Mutating a minibinder against a DUF3299 domain protein

Target, a DUF3299 domain-containing protein from Burkholderiales: MKYFAAAALLATTAVFAQTAPGVGQGPGYHDPRSPFKPLEERSDIVSWKLLSQVTARAEKKKIIPTFPAAVQALDRKTVKVQGFMMPLEAGDKQQHFLLSSVPTTCSFCVPAGPEGLVEVRTKKPVRYTLEPVVVEGQLAVLNDDPYGLYYRVEDGSAVN

Starting binder, 91 residues: QEFDFEKYRDELIELLRKNYPDLPDDILEMVLIYMEIAVAYAEEKGKDAEKFLKQMIDQLLQFIKREKNGGDYSPSKLFYVPLRFGIKKNR

Backbone model:
Amino acid sequence: MKYFAAAALLATTAVFAQTAPGVGQGPGYHDPRSPFKPLEERSDIVSWKLLSQVTARAEKKKIIPTFPAAVQALDRKTVKVQGFMMPLEAGDKQQHFLLSSVPTTCSFCVPAGPEGLVEVRTKKPVRYTLEPVVVEGQLAVLNDDPYGLYYRVEDGSAVN
Amino acid sequence: QEFDFEKYRDELIELLRKNYPDLPDDILEMVLIYMEIAVAYAEEKGKDAEKFLKQMIDQLLQFIKREKNGGDYSPSKLFYVPLRFGIKKNR
Repeated sequence: MKYFAAAALLATTAVFAQTAPGVGQGPGYHDPRSPFKPLEERSDIVSWKLLSQVTARAEKKKIIPTFPAAVQALDRKTVKVQGFMMPLEAGDKQQHFLLSSVPTTCSFCVPAGPEGLVEVRTKKPVRYTLEPVVVEGQLAVLNDDPYGLYYRVEDGSAVN
Repeated sequence: QEFDFEKYRDELIELLRKNYPDLPDDILEMVLIYMEIAVAYAEEKGKDAEKFLKQMIDQLLQFIKREKNGGDYSPSKLFYVPLRFGIKKNR
């Protein structure tokens, strides 16, 4: 004799399933209420749409990325990237900063994760600005960064 | 012996929830992940992991205080603190 008393209620268990996009788990969201204009697409600049295609899993003390081939192909190439400056130190002049796909001073925006960040080291100081900047330099696609970053630009210069 | 971040995890969660009672779980998780990563690398560099963690917690609390005093009380930027602190101190 078979009894199936529990099977009738399985359809009702999905009530809680809605989650917001994770903060730091994607390219972020530049909300239209932002006082900053969205980044312009330019054919000479590597897009955040491409850079954000990286996926990752967290393991104890590490973040392990997987990059699509198109992203891997940019490794060690001179590229232009654009974004909003996130200073690491206080001050008007910056040589080591993060570049974000979304404004970091926008209270409406959803912060980007590493797939929407580029660590930048420049040859000369760059004046801090709330407006987007374009940086040209050698891209490093980071497979084992100790801080879980995916992208770094070395020998960078602010350009137009 | 290897530093055990898990011993501090519950205390960190409690501290963050005390300062942000409605802190979204995804933000909390990102903060904890980046704190653990920064401490692990500091330890690999030969730094005192417990001291480094306490310094990072102090920076987090200072950030929270400034955001509350500024009237722009949004927890979404919290995970930038361990990310930036780790990069600044170890790179």

The site combines target strands, including Ile63, Met86 and Leu117, with loops carrying Lys61, Leu88, Pro111, Pro114 and Tyr147. The binder meets it mainly through helices 2 and 4. Every structure and binding outcome here is computed, not measured. Each variant is built on and compared with the template, the best design so far. Mutated residues are the binder's, and the partners they touch are the target's.

Start with Y41R/G86A/R91Q. Tyr41 packs against Pro146 and Tyr147, and Gly86 hydrogen-bonds through its backbone to Tyr147. Arg91 touches Tyr147 and forms salt bridges with Glu119 and Asp145, but sits near positive Arg152. Predicted affinity turns out higher, so this becomes the template. Arg41 keeps the old packing, Ala86 rests on Tyr147, Gln91 hydrogen-bonds to Arg121, and binder Ile33 gains Ala58 and Ile63. Alanine's helix preference and relief of charge repulsion may both help, though neither is tested alone.

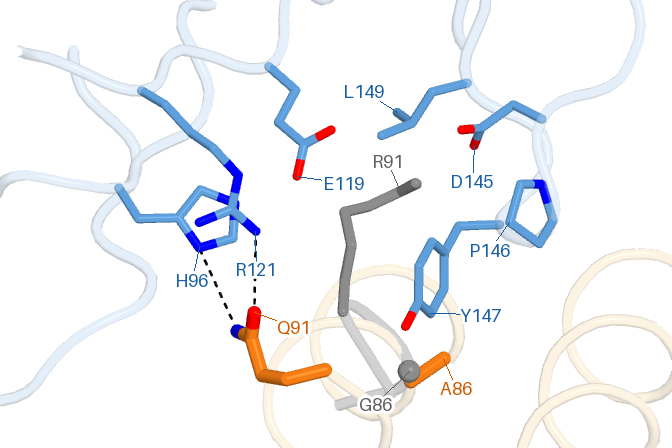
R91Q and G86A near target Glu119, Arg121 and Tyr147, with old side chains gray, new ones orange and target residues blue. Dashes in these pictures mark polar contacts in a single prediction; the description keeps to bonds found in a majority of the models.

Next is Y34H/I37L/S76E. Tyr34 covers Ile63 and Pro114 and hydrogen-bonds to the Gly148 backbone, Ile37 touches Lys61, Lys62, Ile63 and Tyr147, and Ser76 meets Pro111. The mutations greatly weaken predicted binding. The binder docks differently, with His34 and Leu37 against Tyr128 and Glu76 lacking a steady partner. The original fit probably depends on side-chain shape here.

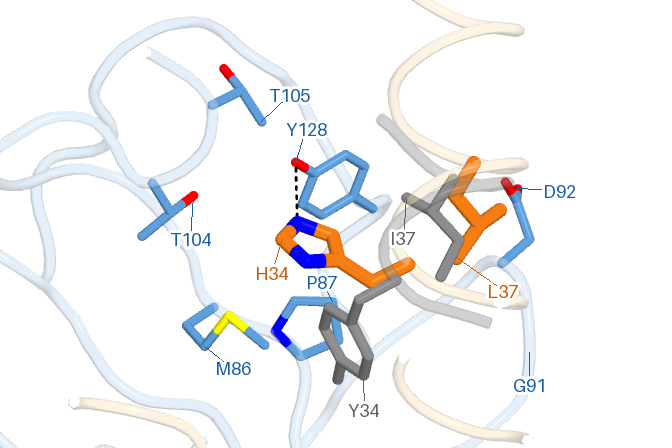
Y34H and I37L, binders superimposed, with target Met86, Pro87 and Tyr128.

In E2D/L83Y/R84V, Glu2 starts out salt-bridged to Lys61, Leu83 lies against Tyr147 and Leu149, and Arg84 touches Met86 and hydrogen-bonds to the Pro87 backbone. The computed verdict is severe impairment. No reliable pose emerges, so explanations are guesses: tyrosine may crowd the leucine's space, and valine lacks arginine's reach.

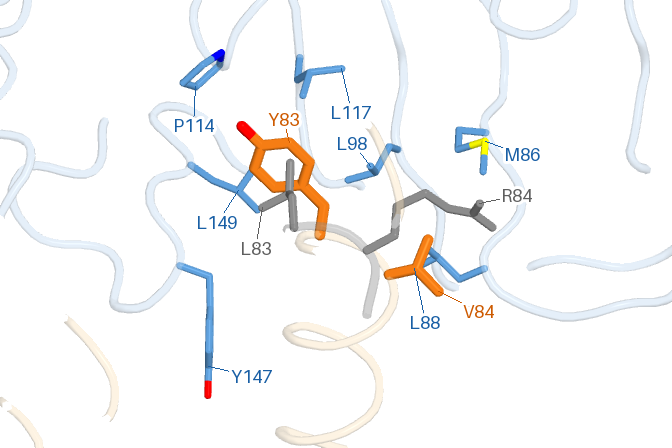
L83Y and R84V with target Met86, Tyr147 and Leu149.

E36L/Y80V/K88F changes Glu36, which leans on Lys61, Tyr80, which spans Met86, Thr104, Pro111 and Leu117, and Lys88, which touches Leu88. In the model, this looks like a far worse binder than the template, and its placement is uncertain. Valine may be too short at 80, and Leu36 removes a negative charge beside a target lysine.

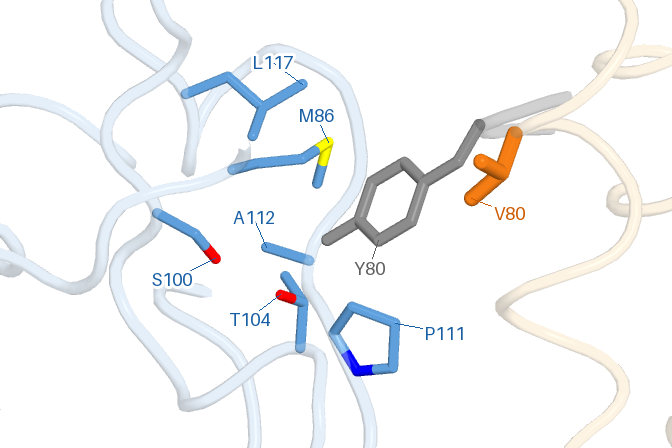
Y80V, overlaid on the template pose, with target Met86, Pro111 and Leu117.

F79Y/Y80L/K88R revisits those Tyr80 and Lys88 contacts and adds Phe79, which lies on Gly113, Pro114 and Leu117. Should these be made, recognition is predicted to improve, and this becomes the template. Tyr79 keeps the packing and adds hydrogen bonds to the Ala112 and Gly113 backbone. Leu80 retains Met86 and Leu117, Arg88 stays on Leu88, and binder Arg41 gains a hydrogen bond to the Pro146 backbone. The added hydroxyl plausibly helps by satisfying exposed loop backbone, but its share isn't isolated.

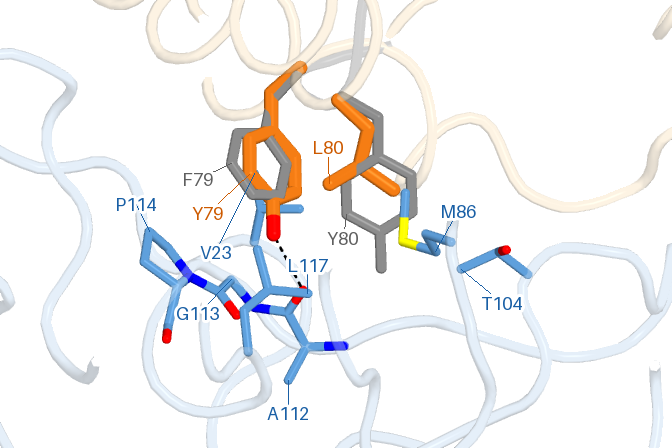
F79Y and Y80L with target Met86, Ala112, Gly113 and Leu117.

E2R/L83I/R88Y replaces Glu2 at Lys61, Leu83 at Tyr147 and Leu149, and Arg88 at Leu88. Predicted affinity comes out lower. Arg2 has no steady partner, Ile83 keeps only Leu149, and Tyr88 moves to Glu89. Binder Asp72 picks up Ser107, but Arg41 and Asn90 lose their hydrogen bonds to Pro146 and Tyr147. The lost salt bridge and a looser hold on the Tyr147 loop are likely costs.

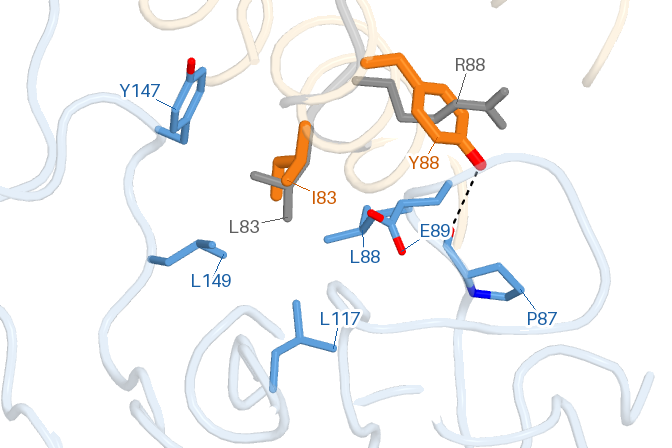
L83I and R88Y with target Leu88, Glu89, Tyr147 and Leu149.

In G71A/D72E/R88K, Gly71 has no steady contact beforehand, Asp72 grazes Ser107, and Arg88 touches Leu88. These sharply weaken modelled binding, leaving no dependable pose. The contacts don't explain it, since earlier templates had Lys88. Perhaps the binder loop needs glycine's flexibility.

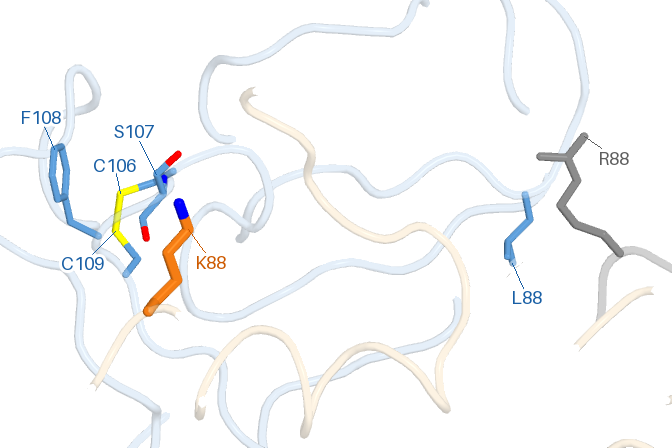
R88K, overlaid on the template pose, with target Leu88.

I33V/E36F/G71K alters Ile33, which sits on Ala58 and Ile63, Glu36 beside Lys61, and the contact-free Gly71. The predicted verdict is heavy impairment, with docking unresolved. Valine could underfill the hydrophobic contact, although losing the acid or the glycine could matter as much.

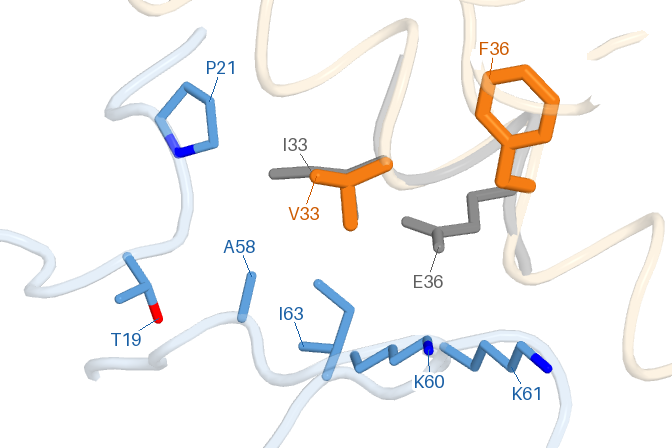
I33V and E36F, overlaid on the template pose, with target Ala58, Lys61 and Ile63.

For K45E/Y73R/L83A, Lys45 has no regular partner, Tyr73 brushes Ser107, and Leu83 meets Tyr147 and Leu149. This looks like a much poorer binder in the prediction, which settles on no trustworthy pose. Alanine probably leaves a gap. With the tyrosine and isoleucine results, that suggests position 83 wants leucine's particular size and shape.

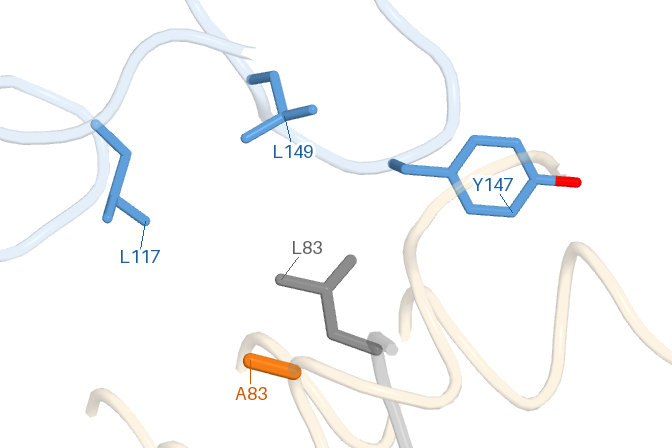
L83A with target Leu117, Tyr147 and Leu149.

Now take M30E/R41Y/Y79I. Met30 touches Pro21, Val23 and Pro114, Arg41 hydrogen-bonds to the Lys61 and Pro146 backbone, and Tyr79 grips the Ala112 to Pro114 loop and Leu117. Recognition is expected to deteriorate greatly. Glu30 hydrogen-bonds to Gly24 and Gln25, Ile79 touches only Gln25, and Tyr41 packs on Pro146 and Tyr147 without arginine's hydrogen bonds. Binder Ile33 loses Ile63, and Tyr34 loses its bond to Gly148. The new polar contacts apparently cannot replace the hold around Pro114.

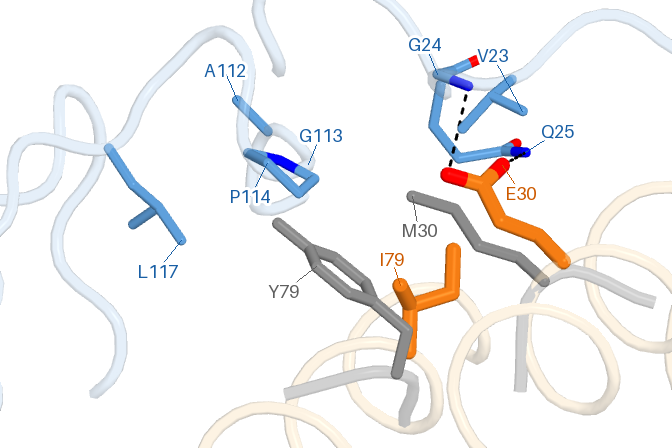
M30E and Y79I with target Val23, Gly24, Gln25 and Pro114.

E2R/I37V/Y79K changes the Glu2 salt bridge, Ile37 between Ile63 and Tyr147, and Tyr79 on the Pro114 loop. Computed affinity turns out far lower, without a credible pose. Lysine lacks a ring to lay against proline, valine offers less packing, and Arg2 may repel Lys61, so all are suspects.

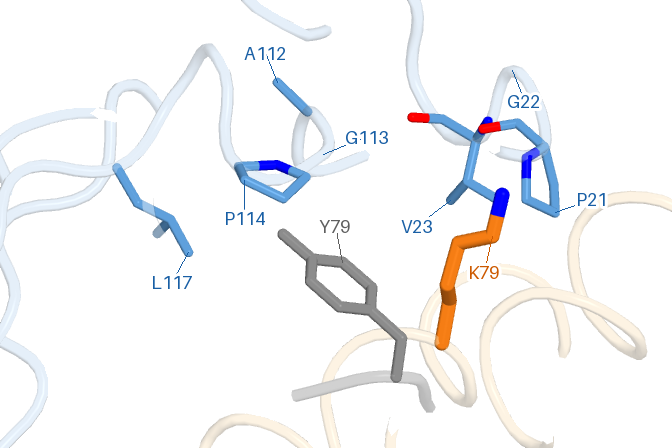
Y79K, overlaid on the template pose, with target Gly113, Pro114 and Leu117.

In D26Y/E29D/Y34L, Asp26 originally skims Pro21 and Gly22, Glu29 has no steady contact, and Tyr34 links Ile63, Pro114 and Gly148. The set greatly weakens predicted binding, and the binder can't be placed with confidence. Like histidine earlier, leucine may fall short of tyrosine's combination of broad ring and distant hydroxyl.

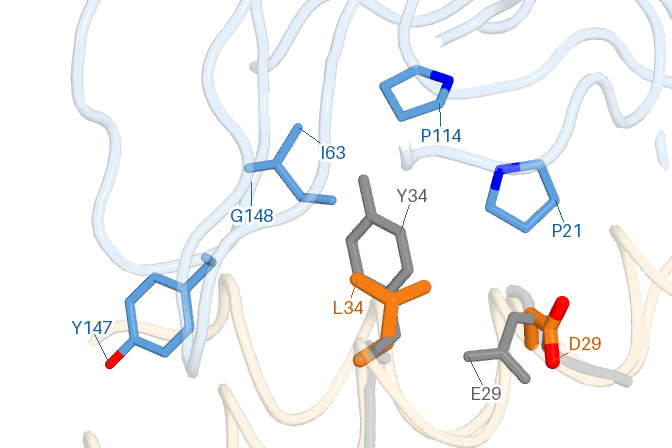
Y34L and E29D, overlaid on the template pose, with target Ile63, Pro114 and Gly148.

E2L/I37Y/S74G replaces Glu2 at Lys61, Ile37 at Lys61 to Ile63 and Tyr147, and Ser74 at Val110. The model's verdict is again severe impairment, with no clear pose. Leucine can't form the salt bridge, and tyrosine may overfill position 37, where leucine and valine also appear only in losing variants.

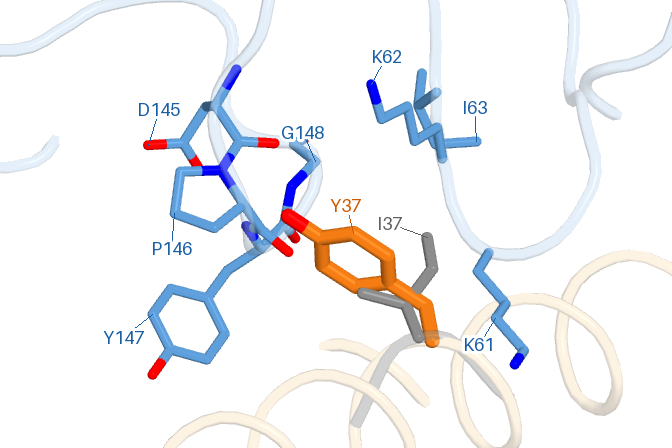
I37Y, overlaid on the template pose, with target Lys61, Ile63 and Tyr147.

In E29L/K77L/R84L, Glu29 starts without a steady partner, Lys77 touches Pro111 and hydrogen-bonds to the Thr104 backbone, and Arg84 lies on Met86. The variant looks like a far weaker binder by prediction, its pose undetermined. Leucine can't donate lysine's hydrogen bond, and stripping these charges may also unsettle the binder's helices.

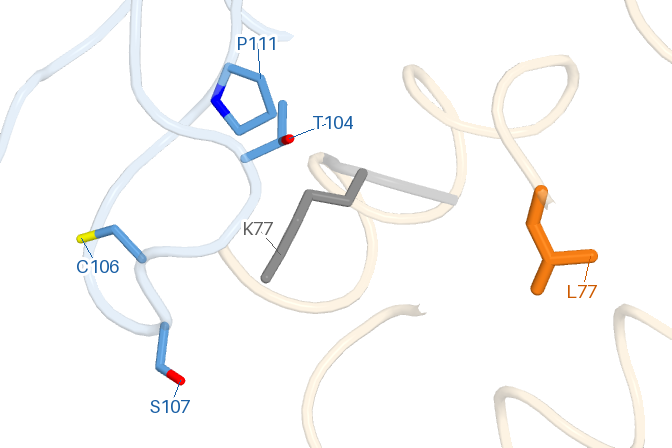
K77L, overlaid on the template pose, with target Thr104 and Pro111.

I27M/M30V/Y73G changes Ile27 and Tyr73, which only graze Val23 and Ser107 respectively, and Met30, which bridges Pro21, Val23 and Pro114. Predicted recognition deteriorates steeply, and no convincing pose is found. Valine may not reach across methionine's contacts, while glycine could loosen the binder loop.

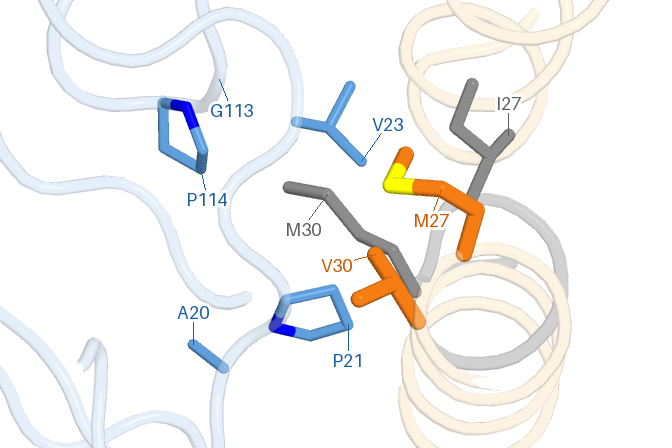
M30V and I27M, overlaid on the template pose, with target Pro21, Val23 and Pro114.

The best design carries Y41R/G86A/R91Q plus F79Y/Y80L/K88R. It is predicted to bind far better than the start, with a confidently modelled interface.

Its sequence: QEFDFEKYRDELIELLRKNYPDLPDDILEMVLIYMEIAVARAEEKGKDAEKFLKQMIDQLLQFIKREKNGGDYSPSKLYLVPLRFAIRKNQ

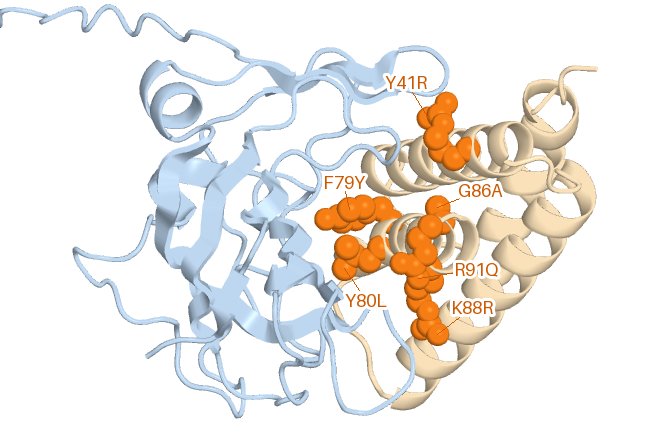
The final complex, target pale blue and binder pale orange, with side chains that differ from the start as orange spheres.

So what does this target want? The predictions favor closely fitted hydrophobic packing, edged with hydrogen bonds to its loop backbone. On binder helix 2, that means a long nonpolar Met30 at Pro114, isoleucines at 33 and 37 against Ile63, Tyr34 reaching Gly148, and Arg41 reaching the Lys61 and Pro146 backbone. On helix 4, it means Lys77 at Thr104, Tyr79 on the Pro114 loop, Leu80 on Met86 and Leu117, Leu83 and a small Ala86 at Tyr147, and long arginines at 84 and 88 over Met86 and Leu88.

The predictions also favor keeping binder Glu2 and Glu36 near Lys61, and a neutral Gln91. They argue against losing the tyrosines at 34 and 79, reshaping 37 or 83, and disturbing the binder loop from 71 to 74. Since mutations always come in threes, each single-position preference remains an inference.